Editing an antibody against a lysidine-tRNA(Ile) synthetase C-terminal domain-containing protein

The target was a lysidine-tRNA(Ile) synthetase C-terminal domain-containing protein from unclassified Candidatus Rokubacteria: MSGPRLRLSTRRAPALAPRTLVPPARLALPEIGRTLEARVLDARDYAIPRGPDRVAFDADALPGALAVRCRRAGDRFTPFGGGERRLKTFLIDAKVPRWERGRVPLVEAAGAILWVAGFRRGALAPVTAASRRVLELALSPPALPR

The starting antibody Fv, numbered sequentially along its heavy and light chains, was: VH: QVQLQESGPGLVKPSETLSLTCTVSGGSISSSDYGWGWIRQPPGKGLEWIGSIYYDRSTNYNPSLKSRVTISVDTSKNQFSLKMNSMTAADTAVYYCARISQGYERGGIIFDGLTFDYWGQGTLVTVSS VL: QSALTQPPSVSGAPGQRVAISCTGSSASDERYGFIHWYQQLPRTAPKLLIYGSKGRPSGVPDRFSGSQSGTSASLVITGLQPEDEADYFCQSYDTIKNIWVFGTGTKVTVL

Folding the sequences together gives this model.
């Protein structure tokens, strides 16, 4: 059932306030009823799960502090395997409802979007055979459909 | 068990636009797990990546071809397509569509990697007056 | 384009070992991800042969093996068989330019 019939139920929800994330950490996101978990793991035995709610990065290729925020005007995003594009266009094409776009967590490393949480991994910091430590980010199961 | 099939004209005149379609069966082009790519191979020569597209319509193109190439997806037909403008004899090649796998498991470790794990059989496109 | 360089050809008799190198612009460059390998039999589409530098898809014999150190990789075929006569391409992803890169290709001839 796509269409505008039910979108009004979400318009009072607050946008995600910006936060700093210093892994390892467990970060509550009460605006969206979810928790973001960041773990730093040894790459030798790590198995990266599939799916949009759990992603992994080379921890040694990232700064120690990350930002978690909602979108801003002019944001750009480079999806893994894709080219750089405007975040607004990405959210539209990924079928994110208009009233939810301010509630999608963006994990940012040094000014670049690392992860559009729940939707798409960015191109930075891939896990390779040379990686020693993995940063795993996981978003708790959704209270609302993606 | 996913299968890819290229379709389109085998002959294109110089300066015209090539239009190819890849039909995907045994899988969904809307899957967030996979990307979809176009690769070409001039006769007797190597492979050249043309571009890619994902379910979210994110595209990426070979910089040497970017000004002439558009890749699009039609989810209702489970197809993706290539348009390449201003064709020349140098564009004569076998054109392949392929599925892009973004990650894989090996020995208990999942690695980020971008592979073309399933390919169509290819279609020869000749540019000749 | 900064290509992955392969020898144009290698040859061996049945039962022998052949190795194919695949070399990027710098061995210490964190630019490229894993090196993957494709086999292209005559008049056919390429087929994924080795992924993640050394993984084998189902159906690929264990006489094919891969290794990688930095941006340098090797495909080894042991127990060379007549059906191994094909073109072999390496491939990676340039994580700086965010593009796919294929190697120059190697023709394997079985004598």
């Amino acid at each position: 059932m796509s269409g505008p019939r039910l979108r009004l139920s979400t318009r009072r929800a607050p946008a995600l306030a910006p936060r700093t994330l210093v892994p390892p950490a467990r970060l509550a996101l009460p605006e969206i009823g979810r928790t973001l978990e960041a773990r730093v793991l040894d790459a030798r035995d790590y198995a990266i799960p599939r799916g949009p709610d759990r992603v992994a990065f080379d921890a040694d290729a990232l700064p120690g502090a990350l930002a978690v925020r909602c979108r801003r005007a002019g944001d750009r995003f480079t999806p893994f395997g894709g080219g750089e594009r405007r975040l607004k266009t990405f959210l539209i094409d990924a079928k994110v409802p208009r009233w939810e776009r301010g509630r999608v967590p963006l994990v940012e490393a040094a000014g670049a979007i690392l992860w559009v949480a729940g939707f798409r991994r960015g191109a930075l910091a891939p896990v390779t055979a040379a990686s020693r430590r993995v940063l795993e980010l996981a978003l708790s199961p959704p209270a609302l459909p993606r | 068990q996913v299968q890819l099939q290229e379709s389109g004209p085998g002959l294109v005149k110089p300066s015209e636009t090539l239009s190819l379609t890849c039909t995907v069966s045994g899988g969904s082009i809307s899957s967030s797990d996979y990307g979809w790519g176009w690769i070409r191979q001039p006769p007797g020569k190597g492979l050249e990546w043309i571009g890619s597209i994902y379910y979210d319509r994110s595209t990426n193109y070979n910089p040497s071809l970017k000004s002439r190439v558009t890749i699009s997806v039609d989810t209702s037909k489970n197809q993706f397509s290539l348009k390449m403008n201003s064709m020349t004899a140098a564009d004569t090649a076998v054109y392949y569509c392929a599925r892009i796998s973004q990650g894989y498991e090996r020995g208990g470790i999942i690695f980020d990697g971008l592979t073309f794990d399933y390919w169509g059989q290819g279609t020869l496109v000749t540019v000749s007056s | 384009q900064s290509a992955l360089t392969q020898p144009p050809s290698v040859s061996g008799a049945p039962g022998q070992r052949v190795a194919i190198s695949c070399t990027g612009s710098s061995a210490s460059d964190e630019r490229y991800g894993f090196i993957h390998w494709y086999q292209q039999l005559p008049r056919t589409a390429p087929k994924l042969l080795i992924y993640g530098s050394k993984g084998r898809p189902s159906g690929v014999p264990d006489r094919f093996s891969g290794s990688q150190s930095g941006t340098s990789a090797s495909l080894v075929i042991t127990g060379l068989q007549p059906e191994d006569e094909a073109d072999y391409f390496c491939q990676s992803y340039d994580t700086i330019k965010n593009i796919w890169v294929f190697g120059t290709g190697t023709k394997v001839t079985v004598l």

All structures here were predicted, and every binding outcome was computed from them rather than measured.

The first design changed heavy Tyr55 to Ser in CDR-H2, and computed binding stayed about level. Tyrosine had rested against target Ala94 and hydrogen-bonded to the backbone of target Phe119, whereas the short serine made no lasting contact. A new hydrogen bond from heavy Gln102 to target Arg120 may have compensated. The starting antibody remained the baseline.

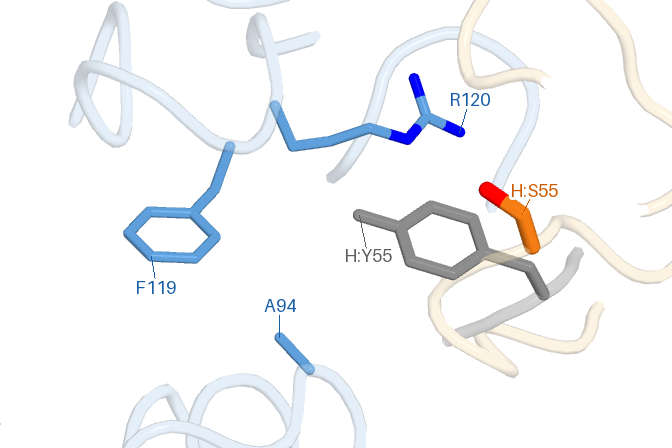
Heavy Tyr55 to Ser near target Ala94, Phe119 and Arg120, with the old side chain gray, the new one orange and target residues blue. Only one of the repeated predictions is pictured each time, with dashes for its possible hydrogen bonds; the text follows the consensus of the predictions, so the two can differ.

Heavy Tyr54 to Gly, together with heavy Asn60 to His, sent computed binding sharply down. Tyr54 had lain against target Gly81 and Arg120, while Asn60 only grazed target Gly81 and Gly82. The variant could not be placed on the target with confidence. Losing the ring was a plausible cause, but the paired edits could not be separated, and neither was kept.

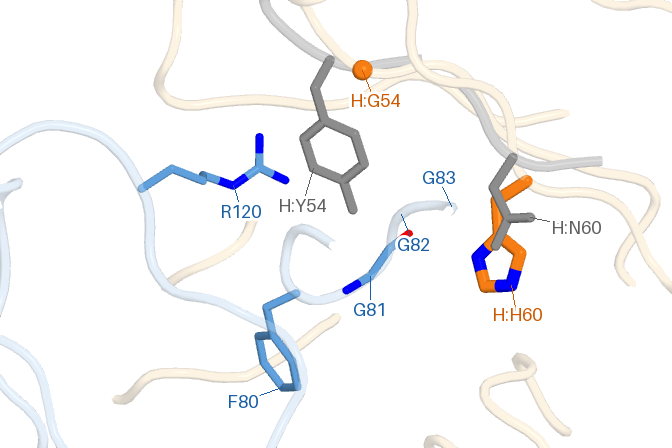
Heavy Tyr54 to Gly and Asn60 to His beside target Gly81, Gly82, Gly83 and Arg120.

With heavy Asp56 to His, the antibody was far less likely to bind, by the model. This CDR-H2 aspartate had formed a salt bridge with target Arg120, touched target Phe90 and Ala94, and hydrogen-bonded through its backbone to target Arg85. Histidine is bulkier and lacks the negative charge, which probably explained why no reliable pose emerged. The baseline stood.

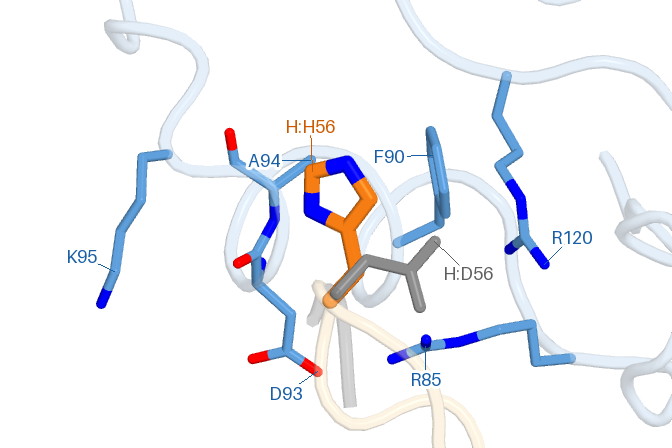
Heavy Asp56 to His, laid onto the earlier design's pose, near target Arg85, Phe90 and Arg120.

Heavy Ile109 to Arg, in CDR-H3, outperformed the baseline in silico. Isoleucine had only brushed target Asp45, Tyr46 and Ala47, but arginine settled against Arg44 in a target helix. Despite the like charges, its long side chain apparently supplied useful reach. Nearby, heavy Phe111 gained contact with target Ala129, while in CDR-H2 heavy Tyr54 gained a hydrogen bond to the target Gly81 backbone and contact with target Ala94 was lost. This design became the baseline.

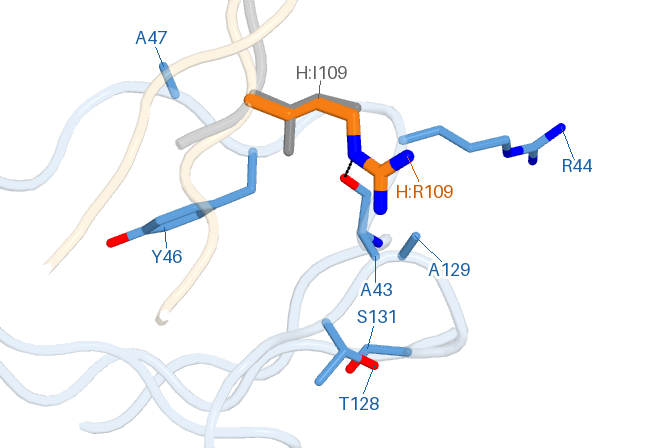
Heavy Ile109 to Arg near target Ala43, Arg44, Tyr46 and Ala47.

Light Arg31 to Lys, in CDR-L1, left computed binding essentially unchanged. Both positively charged side chains merely skimmed target Thr128, so there was little to gain or lose. The edit was not carried forward.

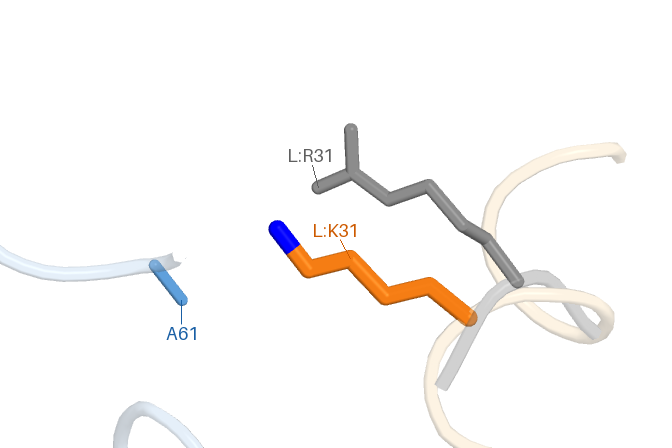
Light Arg31 to Lys, with target Ala61 drawn.

Heavy Asp56 to His, tried on the baseline carrying heavy Arg109, underperformed by a wide margin in silico. Aspartate had again touched target Phe90 and paired with target Arg120, and histidine again left the pose uncertain. The repeat strengthened the case for a small acidic residue here, and Asp56 stayed.

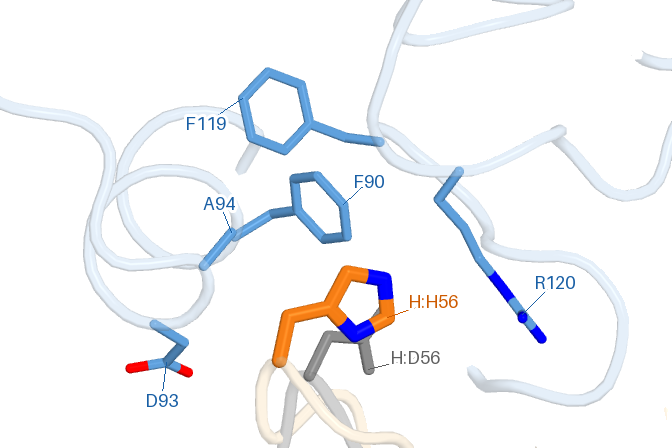
Heavy Asp56 to His among target Phe90, Asp93, Phe119 and Arg120.

The next design combined heavy Tyr54 to Phe with heavy Gly103 to Phe, and computed binding rose greatly. Phe54 gave up the hydrogen bond to target Gly81 but kept the ring against Gly81 and Arg120. In CDR-H3, where glycine had made no stable contact, Phe103 lay against target Arg50. Aromatic rings pair well with arginine's flat, charged end, although neither edit could be credited alone. Both entered the baseline.

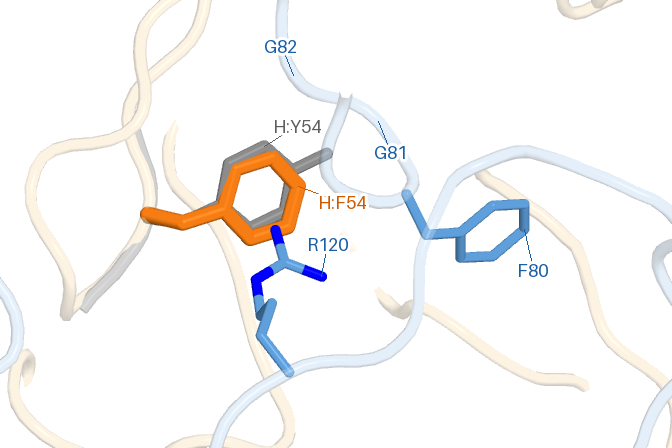
Heavy Tyr54 to Phe beside target Phe80, Gly81, Gly82 and Arg120.

After light Arg31 to Glu, the antibody was about as likely to bind, by the model. Neither residue held a contact with the target, which probably explained why reversing the charge mattered so little. Elsewhere, heavy Ile110 gained a backbone hydrogen bond with target Tyr46 and heavy Phe103 left target Arg50. The baseline was retained.

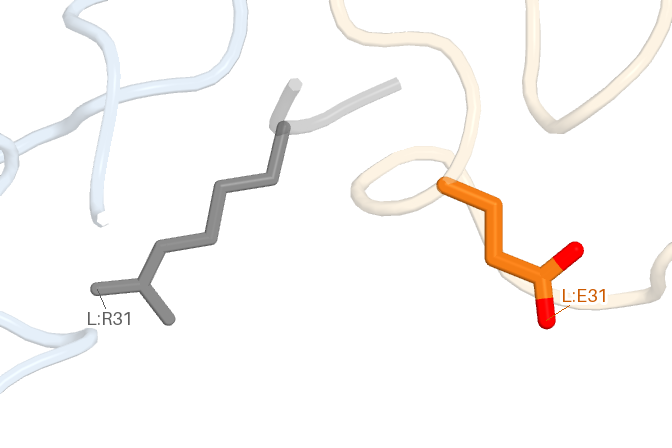
Light Arg31 to Glu, with the old binder laid onto the new pose and no target residue close enough to draw.

Heavy Leu114 to Val, in CDR-H3, lowered computed binding. Leucine had covered both Phe80 and Gly81 in a target loop, while valine reached only Phe80. The shorter side chain seemed to leave this patch underfilled, even though heavy Ile110 picked up target Pro49. Leucine was kept.

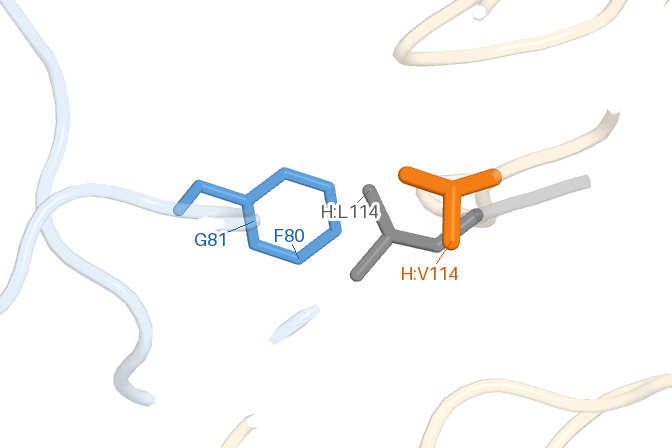
Heavy Leu114 to Val against target Phe80 and Gly81.

Heavy Ile110 to Lys performed on a par with the baseline in silico. Contact moved from target Ile48 to Ala47, and the new positive charge sat near target Arg50. Heavy Tyr55 also lost its hydrogen bond to target Phe119, while light Phe34 traded target Thr128 for Phe80 and Pro126. These shifts may have roughly cancelled, and the edit was dropped.

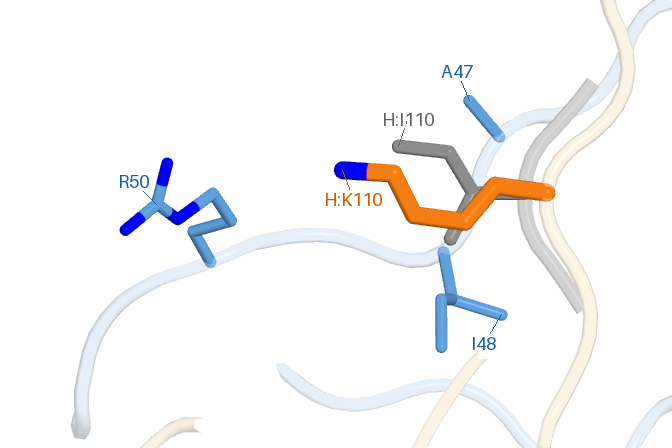
Heavy Ile110 to Lys near target Ala47, Ile48 and Arg50.

Light Phe34 to Leu, in CDR-L1, made no real difference to computed binding. Phenylalanine had touched target Thr128 and Ala129, and leucine kept only Thr128. An aromatic ring therefore seemed unnecessary beside this loop. The baseline did not change.

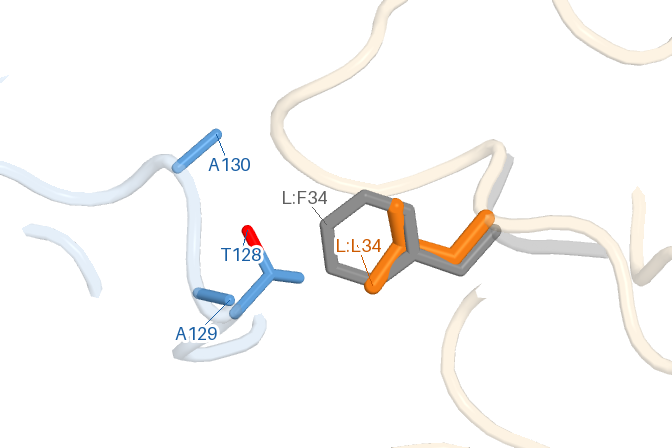
Light Phe34 to Leu beside target Thr128, Ala129 and Ala130.

Pairing heavy Phe54 to Tyr with heavy Tyr55 to Phe made the antibody much less likely to bind, by the model. Both rings still met target Arg120, and Tyr54 still touched target Gly81. Position 55 lost its hydrogen bond to the target Phe119 backbone, and heavy Ser58 left target Pro79. That hydrogen bond had disappeared in earlier designs without evident cost, so the contacts did not explain so large a fall. Neither edit could be singled out, and both were discarded.

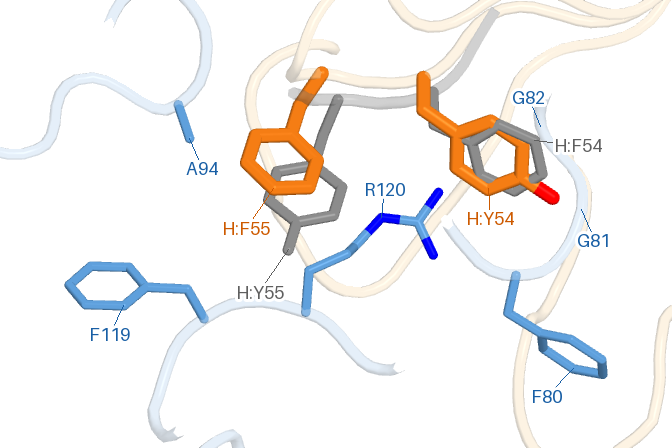
Heavy Phe54 to Tyr and Tyr55 to Phe near target Gly81, Phe119 and Arg120.

Heavy Ile110 to Asp underperformed the baseline in silico. Aspartate still touched target Ile48, but heavy Thr59 lost its backbone hydrogen bond with target Gly83. A carboxylate against a nonpolar side chain may have been costly, whereas the longer lysine had shifted to Ala47. Isoleucine stayed.

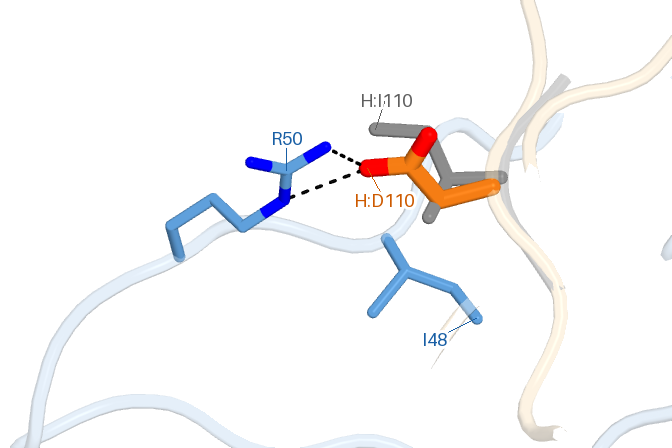
Heavy Ile110 to Asp near target Ile48 and Arg50.

Computed binding went down with heavy Asp112 to Phe. This CDR-H3 aspartate had formed a salt bridge with target Arg121, hydrogen-bonded to the target Val127 backbone and touched target Phe80 and Pro126. Phenylalanine lay against target Ile48, Phe80 and Arg121 but lost those polar links, and heavy Arg109 shifted its contacts. Added nonpolar surface apparently could not replace the charge pairing and hydrogen bonding, so the baseline held.

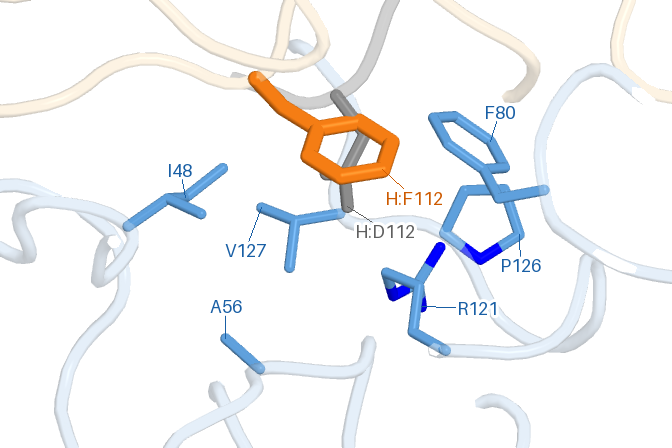
Heavy Asp112 to Phe among target Ile48, Phe80, Arg121, Pro126 and Val127.

Light Phe34 to Asp made the antibody more likely to bind, by the model. Aspartate kept the contacts with target Thr128 and Ala129 and added a hydrogen bond to the Ala129 backbone. Neither phenylalanine nor leucine has a side chain able to do that, which plausibly explained the gain. Light Thr95 also reached target Pro126, and heavy Arg57 no longer sat near the like charge of target Lys95. This design became the baseline.

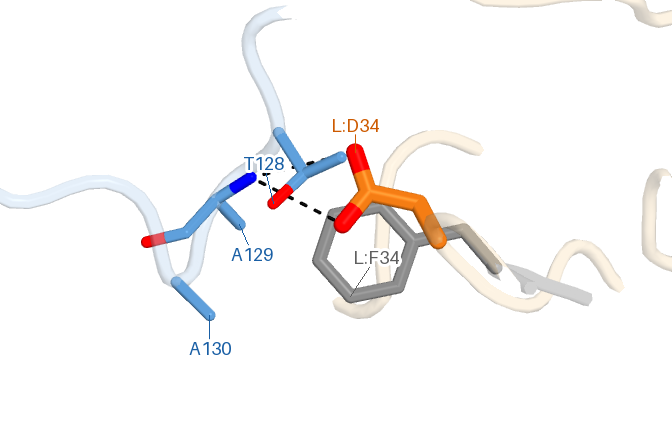
Light Phe34 to Asp beside target Thr128, Ala129 and Ala130.

With heavy Leu114 to Ile, computed binding fell. Like valine, isoleucine kept target Phe80 but lost Gly81. Light Tyr93 gained contacts with both residues, while light Asp34 no longer rested against target Ala129. Isoleucine matches leucine in size but branches nearer the backbone, as valine does, so shape probably mattered here. The edit was not kept.

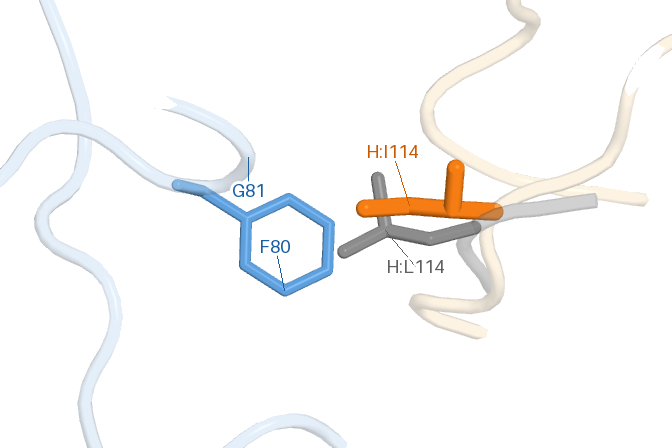
Heavy Leu114 to Ile against target Phe80 and Gly81.

The best design overall carried heavy Tyr54 to Phe, Gly103 to Phe and Ile109 to Arg, plus light Phe34 to Asp. It had a confidently predicted interface and far outperformed the starting antibody in silico.

Its sequence was: VH: QVQLQESGPGLVKPSETLSLTCTVSGGSISSSDYGWGWIRQPPGKGLEWIGSIFYDRSTNYNPSLKSRVTISVDTSKNQFSLKMNSMTAADTAVYYCARISQFYERGGRIFDGLTFDYWGQGTLVTVSS VL: QSALTQPPSVSGAPGQRVAISCTGSSASDERYGDIHWYQQLPRTAPKLLIYGSKGRPSGVPDRFSGSQSGTSASLVITGLQPEDEADYFCQSYDTIKNIWVFGTGTKVTVL

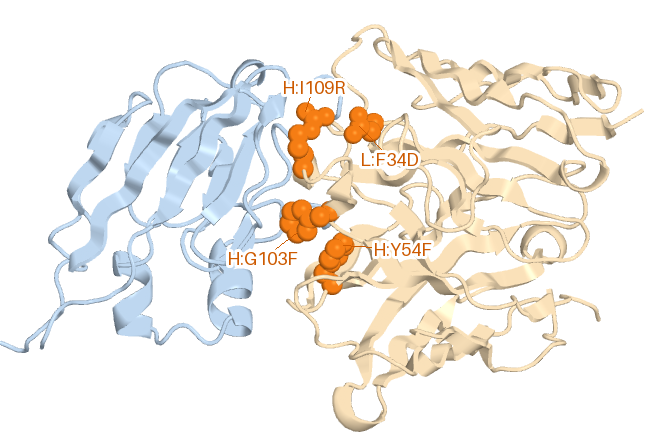
The whole final complex, with the target pale blue, the binder pale orange and side chains that differ from the start as orange spheres.

The predictions favored acidic partners for the target's strand arginines, with heavy Asp56 facing Arg120 and heavy Asp112 facing Arg121 and the Val127 backbone. Over the target's Phe80 and Gly81 loop they favored leucine at heavy 114 and phenylalanine at heavy 54, the latter adopted jointly with heavy Phe103 against target Arg50. They also favored a long arginine at heavy 109, reaching target Arg44, and a hydrogen-bonding aspartate at light 34 for the target Ala129 backbone. Light 31 tolerated either charge.

The edits to avoid, by the model, were replacing heavy Asp56 or Asp112 with a ring, putting valine or isoleucine at heavy 114, and putting aspartate at heavy 110. The heavy-chain pairings of Gly54 with His60 and of Tyr54 with Phe55 were also strongly disfavored.